The target was dihydroneopterin aldolase from Anaplasma phagocytophilum.

Target sequence: MVFQLNIEDLVVFMCIGVYNWERIIKQKVYVSINVTYSSEQGGEFLDYDTFSQRIIELLTAKDYLLLEDAISDVISFIVLEHETTLACEVKIYKPVVSFLRDSKSISISAIWNKDR

Starting antibody Fv, numbered sequentially along each chain: VH: EVQLLESGGGLVQPGGSLRLSCAASGFTVSDYVMSWVRQAPGKGLEWVSSINPLSGNTYYADSVKGRFTISRDNSKNTLYLQMNSLRAEDTAVYYCARELGGFYSPKPTQPVWGQGTTVTVSS VL: QAVLTQPASLSASPGASASLTCTLRSGNISGYYAVYWYQQKPGSPPQYLLRYSSDSSKQQGSGVPSRFSGSKDASANAGILLISGLQSEDEADYYCMIYEGLDLVFGGGTKLTVL

Computed backbone of the complex, before any changes:
Amino acid sequence: MVFQLNIEDLVVFMCIGVYNWERIIKQKVYVSINVTYSSEQGGEFLDYDTFSQRIIELLTAKDYLLLEDAISDVISFIVLEHETTLACEVKIYKPVVSFLRDSKSISISAIWNKDR
Amino acid sequence: EVQLLESGGGLVQPGGSLRLSCAASGFTVSDYVMSWVRQAPGKGLEWVSSINPLSGNTYYADSVKGRFTISRDNSKNTLYLQMNSLRAEDTAVYYCARELGGFYSPKPTQPVWGQGTTVTVSS
Amino acid sequence: QAVLTQPASLSASPGASASLTCTLRSGNISGYYAVYWYQQKPGSPPQYLLRYSSDSSKQQGSGVPSRFSGSKDASANAGILLISGLQSEDEADYYCMIYEGLDLVFGGGTKLTVL
Repeated sequence: MVFQLNIEDLVVFMCIGVYNWERIIKQKVYVSINVTYSSEQGGEFLDYDTFSQRIIELLTAKDYLLLEDAISDVISFIVLEHETTLACEVKIYKPVVSFLRDSKSISISAIWNKDR
Repeated sequence: EVQLLESGGGLVQPGGSLRLSCAASGFTVSDYVMSWVRQAPGKGLEWVSSINPLSGNTYYADSVKGRFTISRDNSKNTLYLQMNSLRAEDTAVYYCARELGGFYSPKPTQPVWGQGTTVTVSS
Repeated sequence: QAVLTQPASLSASPGASASLTCTLRSGNISGYYAVYWYQQKPGSPPQYLLRYSSDSSKQQGSGVPSRFSGSKDASANAGILLISGLQSEDEADYYCMIYEGLDLVFGGGTKLTVL
């Protein structure tokens, strides 16, 4: 069978951005993930608790400059650790851009498919 | 059929530079996370560097950051490790490895390691 | 940074079982990590044995005998490599590994001697 795991607005506090303050102050970001995977009867299912904790660890272990790099690492982790993954989509957004005129949020999303 | 062949090791003085190559056959390098792992004489395995096939993002152990650069040439199906500012503690056998889980492989895969190339840093 | 600790050496008799431990210093190995195991014989590169996350999430390496198996000990925060029916050719160094994010973290290795 083919299953989808959806995680909406996982809260992560991480360093992200190019400004000096962004290199030292953790910002609250929201990560949304959709993973399409196959599992045969009696096979492996994605455990959302383990999955979420590993993504939080990945994003907090490094100081990212670009959201695109953070998203790429999340997708690569999913594919590397779960070979049954057929597709995934990841979106990361920051609700507030400090020091800039009010923009509601800045977000990037990316989609990966096994079939290309 | 899947093979990794490292080359470019040798004797070098501290502060010198060396470039390792890893020629791959039987699979496409750009479909996998590729890594360098080293083993000092009589010691355990130490991860050195990896490259992400999706983004080209690179990752380094703290012991080599700023000194080593991993790269690949997809037209030659070859992985590289540029090693600068070499130190005595960089003396090791360097293994090229393909990690588990090909990003575009239709079949399950497993890690594959080369035979290694020896780097000796000695004055 | 995650740290994996393995005993430096272990001895066991032919035909017996050996249980090799791989302890995570911080974090929760039973809930969060797949544990990879490698065998290395003198003068040779490491050889992949298996990966174990849970009974429903594991992989045996190609050509690796079923007497090699993985498990976890939650109370010890450790991955376990069990080798049953020990043979003289099982004398080797054994390394565990986990991903921390996309970084590889190796244990220090256990030298298994088969008496």

All structures and binding effects described here were computed rather than measured.

Trial 1, VH F103->S, was predicted to impair binding. In the starting design, this CDR-H3 phenylalanine lay against target S76, V79 and W112. The variant could not be placed reliably on the target, but serine was probably too small and polar to cover that largely hydrophobic patch.

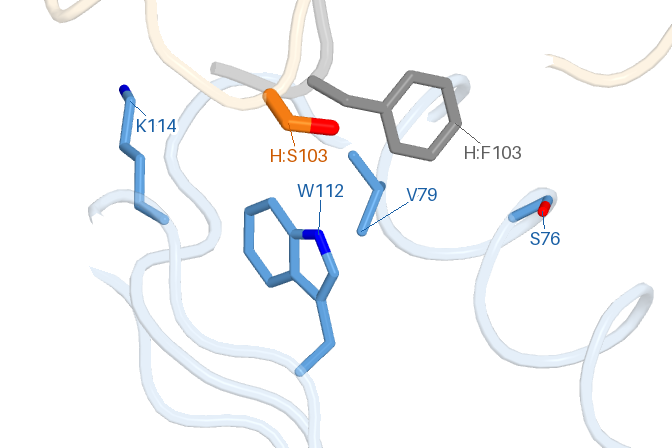
VH F103->S, with the old side chain in gray, the new one in orange, and target S76, V79, W112 and K114 in blue. Throughout, dashed lines are the polar contacts of just the one model drawn; the text goes by what most predictions agree on, which may be fewer bonds.

Trial 2 combined VH D31->I/L54->F with VL G31->F and was predicted to impair binding. VH L54 in CDR-H2 had rested on target I75 and W112, the VL G31 backbone had hydrogen-bonded to target T50, and VH D31 had no stable partner. Either new ring may have crowded the interface, although no dependable model emerged to show it.

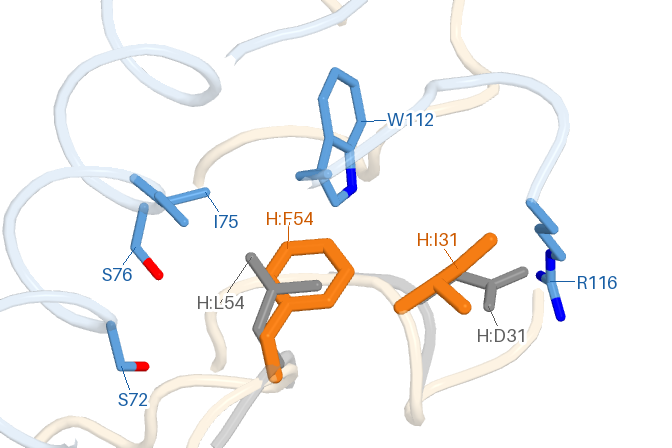
VH L54->F/D31->I, overlaid on the parent's pose near target I75, W112 and R116.

In trial 3, VH E99->D/F103->Y/T109->S was predicted to impair binding. These conservative CDR-H3 mutations left the binding mode uncertain. VH E99 and T109 had only grazed target L80 and E83, respectively, so the hydroxyl added at the closely fitted VH 103 was a plausible, unproven cause.

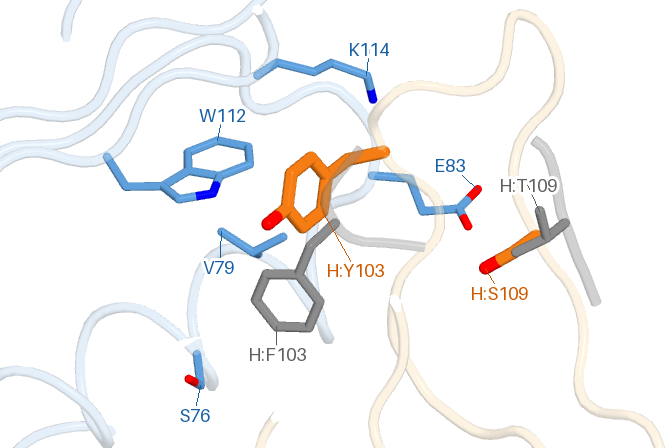
VH F103->Y/T109->S, overlaid on the parent's pose near target V79, E83 and W112.

For trial 4, VH Y59->F/F103->P with VL Y99->F, the prediction was impaired binding. The mutations removed the VH Y59 hydroxyl, the likely source of its hydrogen bond to target D73, and the aromatic ring at VH 103. VL Y99 had bonded to target R54 through its backbone and leaned on L80, roles that phenylalanine could in principle keep. The new contacts were unresolved.

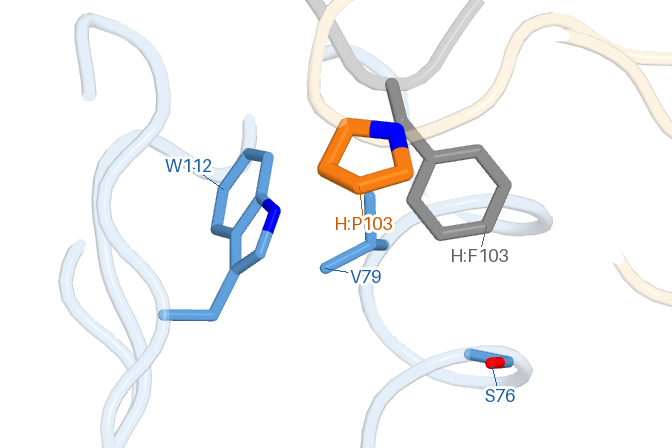
VH F103->P beside target S76, V79 and W112.

Trial 5 introduced VH D31->T/Y59->Q and VL Y33->F, which together were predicted to impair binding. VH Y59 had both covered and hydrogen-bonded to target D73, while VL Y33 had lain against target R54. A flexible glutamine may have been a poor substitute for a ring, but no reliable structure supported a firmer explanation.

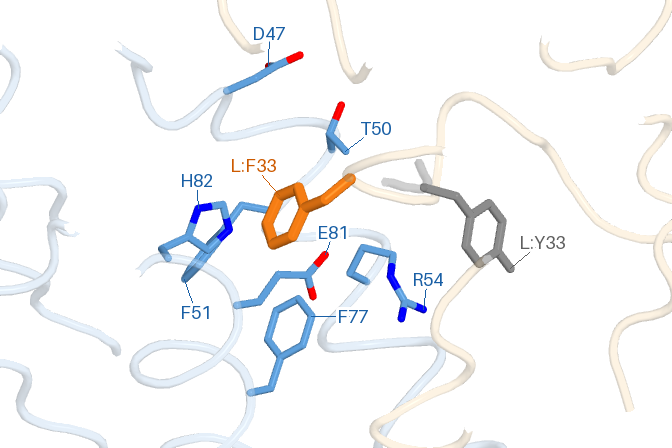
VL Y33->F among target residues including R54, F77 and E81.

VH P108->R, in trial 6, was predicted to improve binding. Where the CDR-H3 proline had only brushed target E83, arginine lay along it, formed a salt bridge with its carboxylate and hydrogen-bonded to its backbone. A long, positive side chain apparently suited this acidic site. VL Y32 also gained packing against target F51 and R54. This variant became the parent sequence.

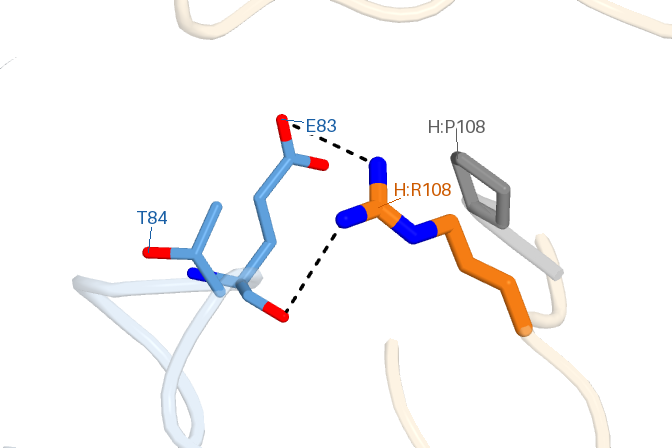
VH P108->R beside target E83 and T84.

Trial 7, VH L100->P, was predicted to impair binding severely. The leucine had made only marginal contact with target L80, so lost packing hardly explained the result. Proline restricts the backbone and may have distorted CDR-H3 in this sequence context, though the variant's pose was uncertain.

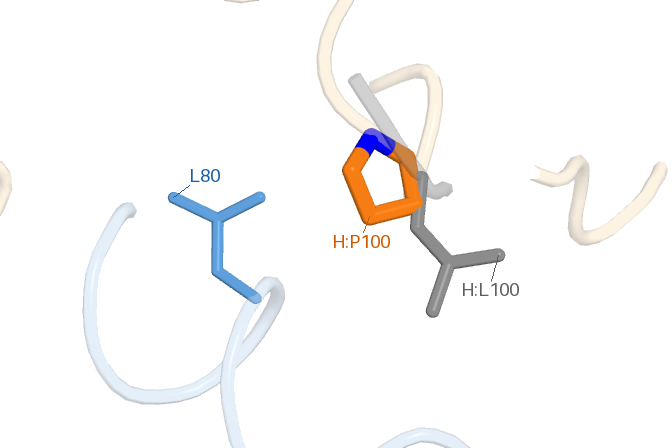
VH L100->P beside target L80.

Trial 8 combined VH L100->P/R108->P with VL A34->F and was predicted to improve binding. VH P100 now settled against target L80, while reverting VH 108 gave up the arginine's bonds to target E83. VL F34, like the alanine, only skimmed target E81. Elsewhere, VH N52 and S55 gained hydrogen bonds to target S72, as did the VH S105 backbone to target K114, while VL Y32 lost contacts with target T50, F51 and R54.

The contrast with trial 7 suggested that VH P100 depended on the reversion, the new phenylalanine or both. All three mutations passed into the parent sequence.

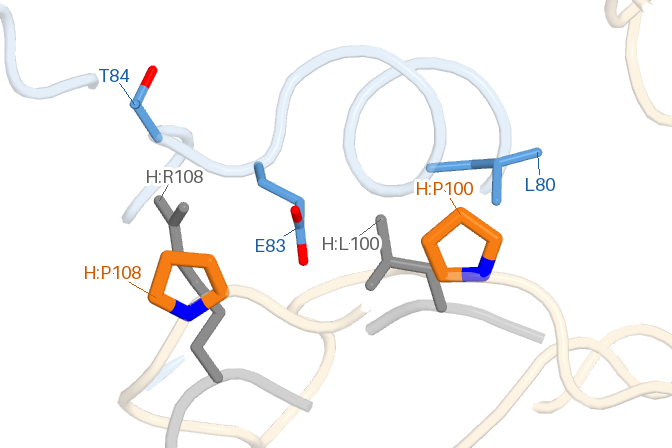
VH R108->P/L100->P with target L80, E83 and T84.

In trial 9, VH D31->E/Y59->Q with VL G101->Y was predicted to impair binding greatly. In the parent, VH D31 had formed a salt bridge with target R116, VH Y59 had engaged target K62 and D73, and VL G101 had sat close to target L58 and F77. No trustworthy pose remained. Losing the VH 59 ring or forcing tyrosine into a glycine's space could each have contributed.

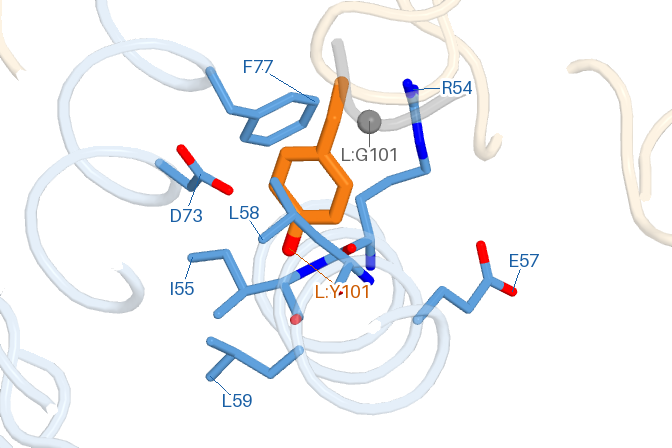
VL G101->Y, overlaid on the parent's pose near target E57, L58 and F77.

Trial 10, VH F103->V, was predicted to impair binding. Valine made a backbone hydrogen bond to target W112 but lost the ring's packing against S76, V79 and W112. Together with trial 1, this suggested that the position needed size as well as hydrophobicity.

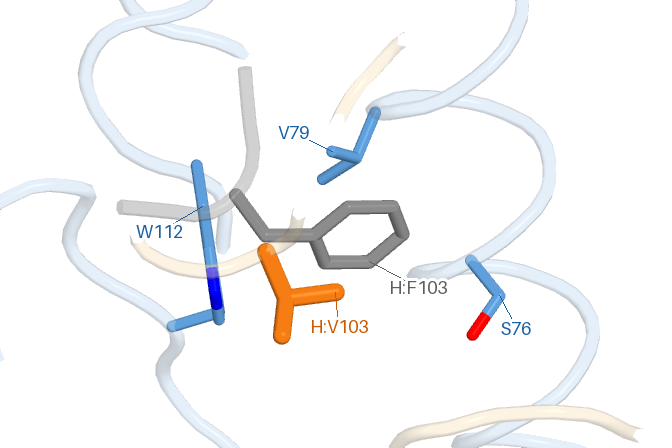
VH F103->V beside target S76, V79 and W112.

For trial 11, VH L54->D with VL S30->V/G31->S, the prediction was sharply impaired binding. VL S30 had grazed target T50, and the VL G31 backbone had bonded to target R54. The variant could not be positioned with confidence, but replacing VH L54 with a charged residue beside hydrophobic target I75 and W112 was a likely penalty.

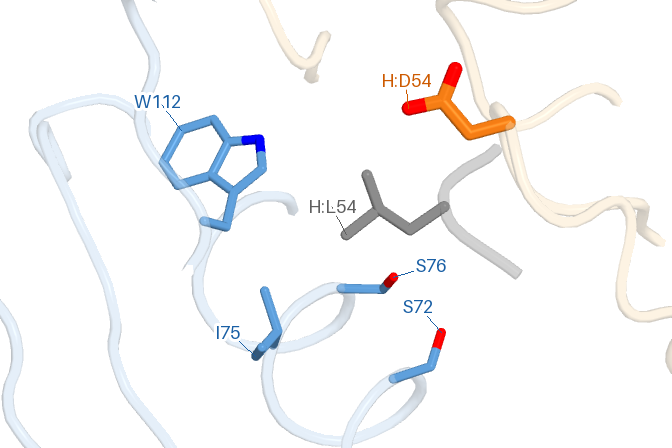
VH L54->D, overlaid on the parent's pose near target S72, I75, S76 and W112.

Trial 12, VL S30->V/S53->N/E100->A, was predicted to improve binding. Of the old residues, only VL S30 had even brushed the target, and none of the new ones made steady contact, so direct contacts did not explain the gain. The fit shifted elsewhere: VH V33 met target L80, and VL Y32 gained packing and a hydrogen bond with target D49. Meanwhile, VH L54, VH S105 and VL Y33 lost contacts with target W112, K114 and E81, respectively. The variant became the parent sequence.

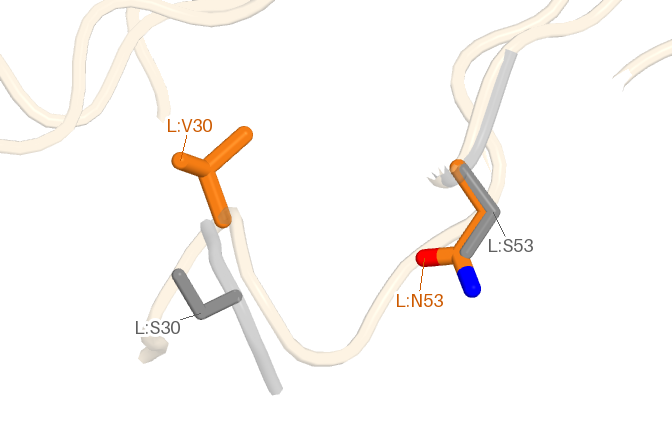
VL S30->V/S53->N, with the old binder overlaid on the new pose and no target residue near enough to draw.

Trial 13 paired VH D31->Y with VL S56->N/D103->Y and was predicted to impair binding severely. The backbone hydrogen bond between VL S56 and target E44 gave way to glancing contact, as did the salt bridge between VL D103 and target K62. VH Y31 found no steady partner, and VL Y32 let go of target D49. The combined loss of polar links probably mattered.

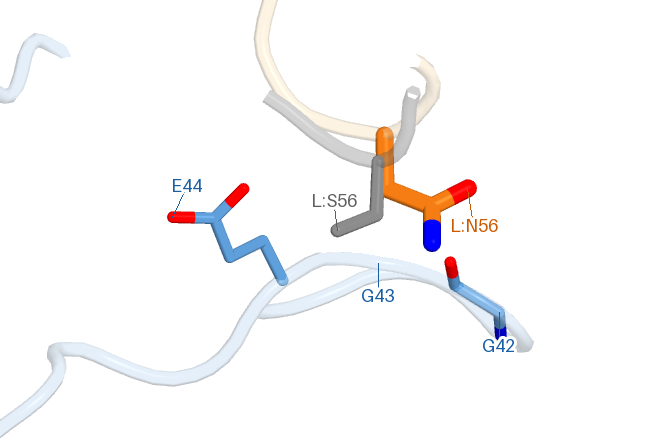
VL S56->N beside target G42, G43 and E44.

In trial 14, VH Y59->R/Y104->Q with VL Y36->H was predicted to impair binding. VH R59 formed a salt bridge with target D73 but brought positive charge close to target K62, which lost its bridge to VL D103. VH Q104 only skimmed target K114 and R116, where tyrosine had packed, and VL H36 made no stable contact. New contacts from VL G101 and L102 to target E57 and L58 apparently did not compensate.

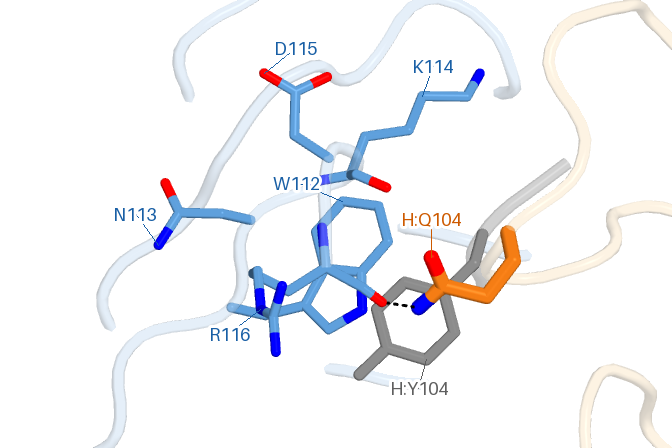
VH Y104->Q beside target residues W112 through R116.

Trial 15, VH Y59->W with VL N28->E/L102->R, was predicted to impair binding greatly. VL L102 in CDR-L3 had nestled against target D73, S76 and F77, whereas VL N28 had scarcely reached target E57. Arginine may have fitted the leucine's site poorly, and tryptophan may have disrupted the VH 59 bond to target D73, but the new arrangement was unresolved.

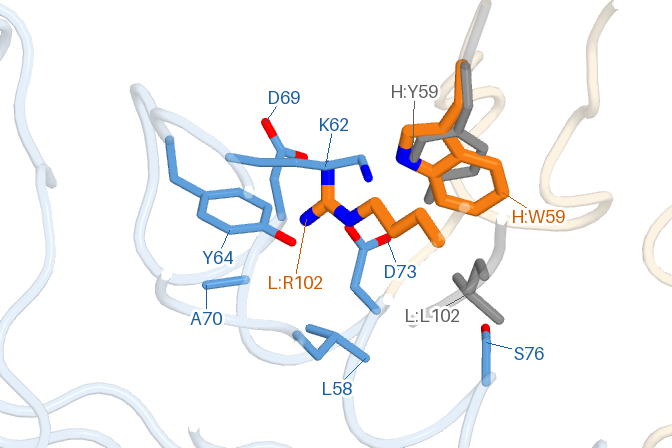
VL L102->R and VH Y59->W, overlaid on the parent's pose near target K62, D73 and S76.

The best design overall came from trial 12 and carried VH L100->P and VL S30->V/A34->F/S53->N/E100->A. Its interface was modelled with confidence, and it was predicted to bind far better than the start.

Final sequence: VH: EVQLLESGGGLVQPGGSLRLSCAASGFTVSDYVMSWVRQAPGKGLEWVSSINPLSGNTYYADSVKGRFTISRDNSKNTLYLQMNSLRAEDTAVYYCAREPGGFYSPKPTQPVWGQGTTVTVSS VL: QAVLTQPASLSASPGASASLTCTLRSGNIVGYYFVYWYQQKPGSPPQYLLRYNSDSSKQQGSGVPSRFSGSKDASANAGILLISGLQSEDEADYYCMIYAGLDLVFGGGTKLTVL

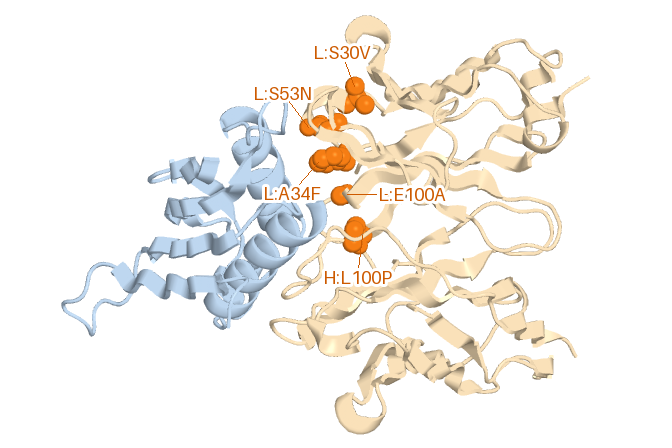
The final complex, with the target in pale blue, the binder in pale orange and side chains that differ from the start as orange spheres.

The predictions favored hydrophobic cover along the target's helical surface from I75 to E81. The clearest requirement was phenylalanine at VH 103, against target V79 and W112. Around it, VH L54 met target I75, VL L102 met F77, VL F34 met E81, and VH V33, VH P100 and VL Y99 gathered on L80.

Polar and aromatic partners completed the favored interface, although their individual contributions were not isolated. VH N52, S55, N57 and Y59 hydrogen-bonded around target S72 and D73, VL Y32 and Y33 covered target R54, and VH Y104 lay against target K114 and R116. VL S56 and S57 held target E44, while VL D103 and R51 offered opposite charges to target K62 and E83.

The predictions disfavored small residues at VH 103 and pairing VH P100 with R108 while VL 34 remained alanine, even though that arginine helped alone. On the weaker evidence of combined mutations, they also argued against replacing VH Y59, putting charge at VH 54 or VL 102, adding bulk at VL G31 or G101, and breaking the salt bridge to target K62.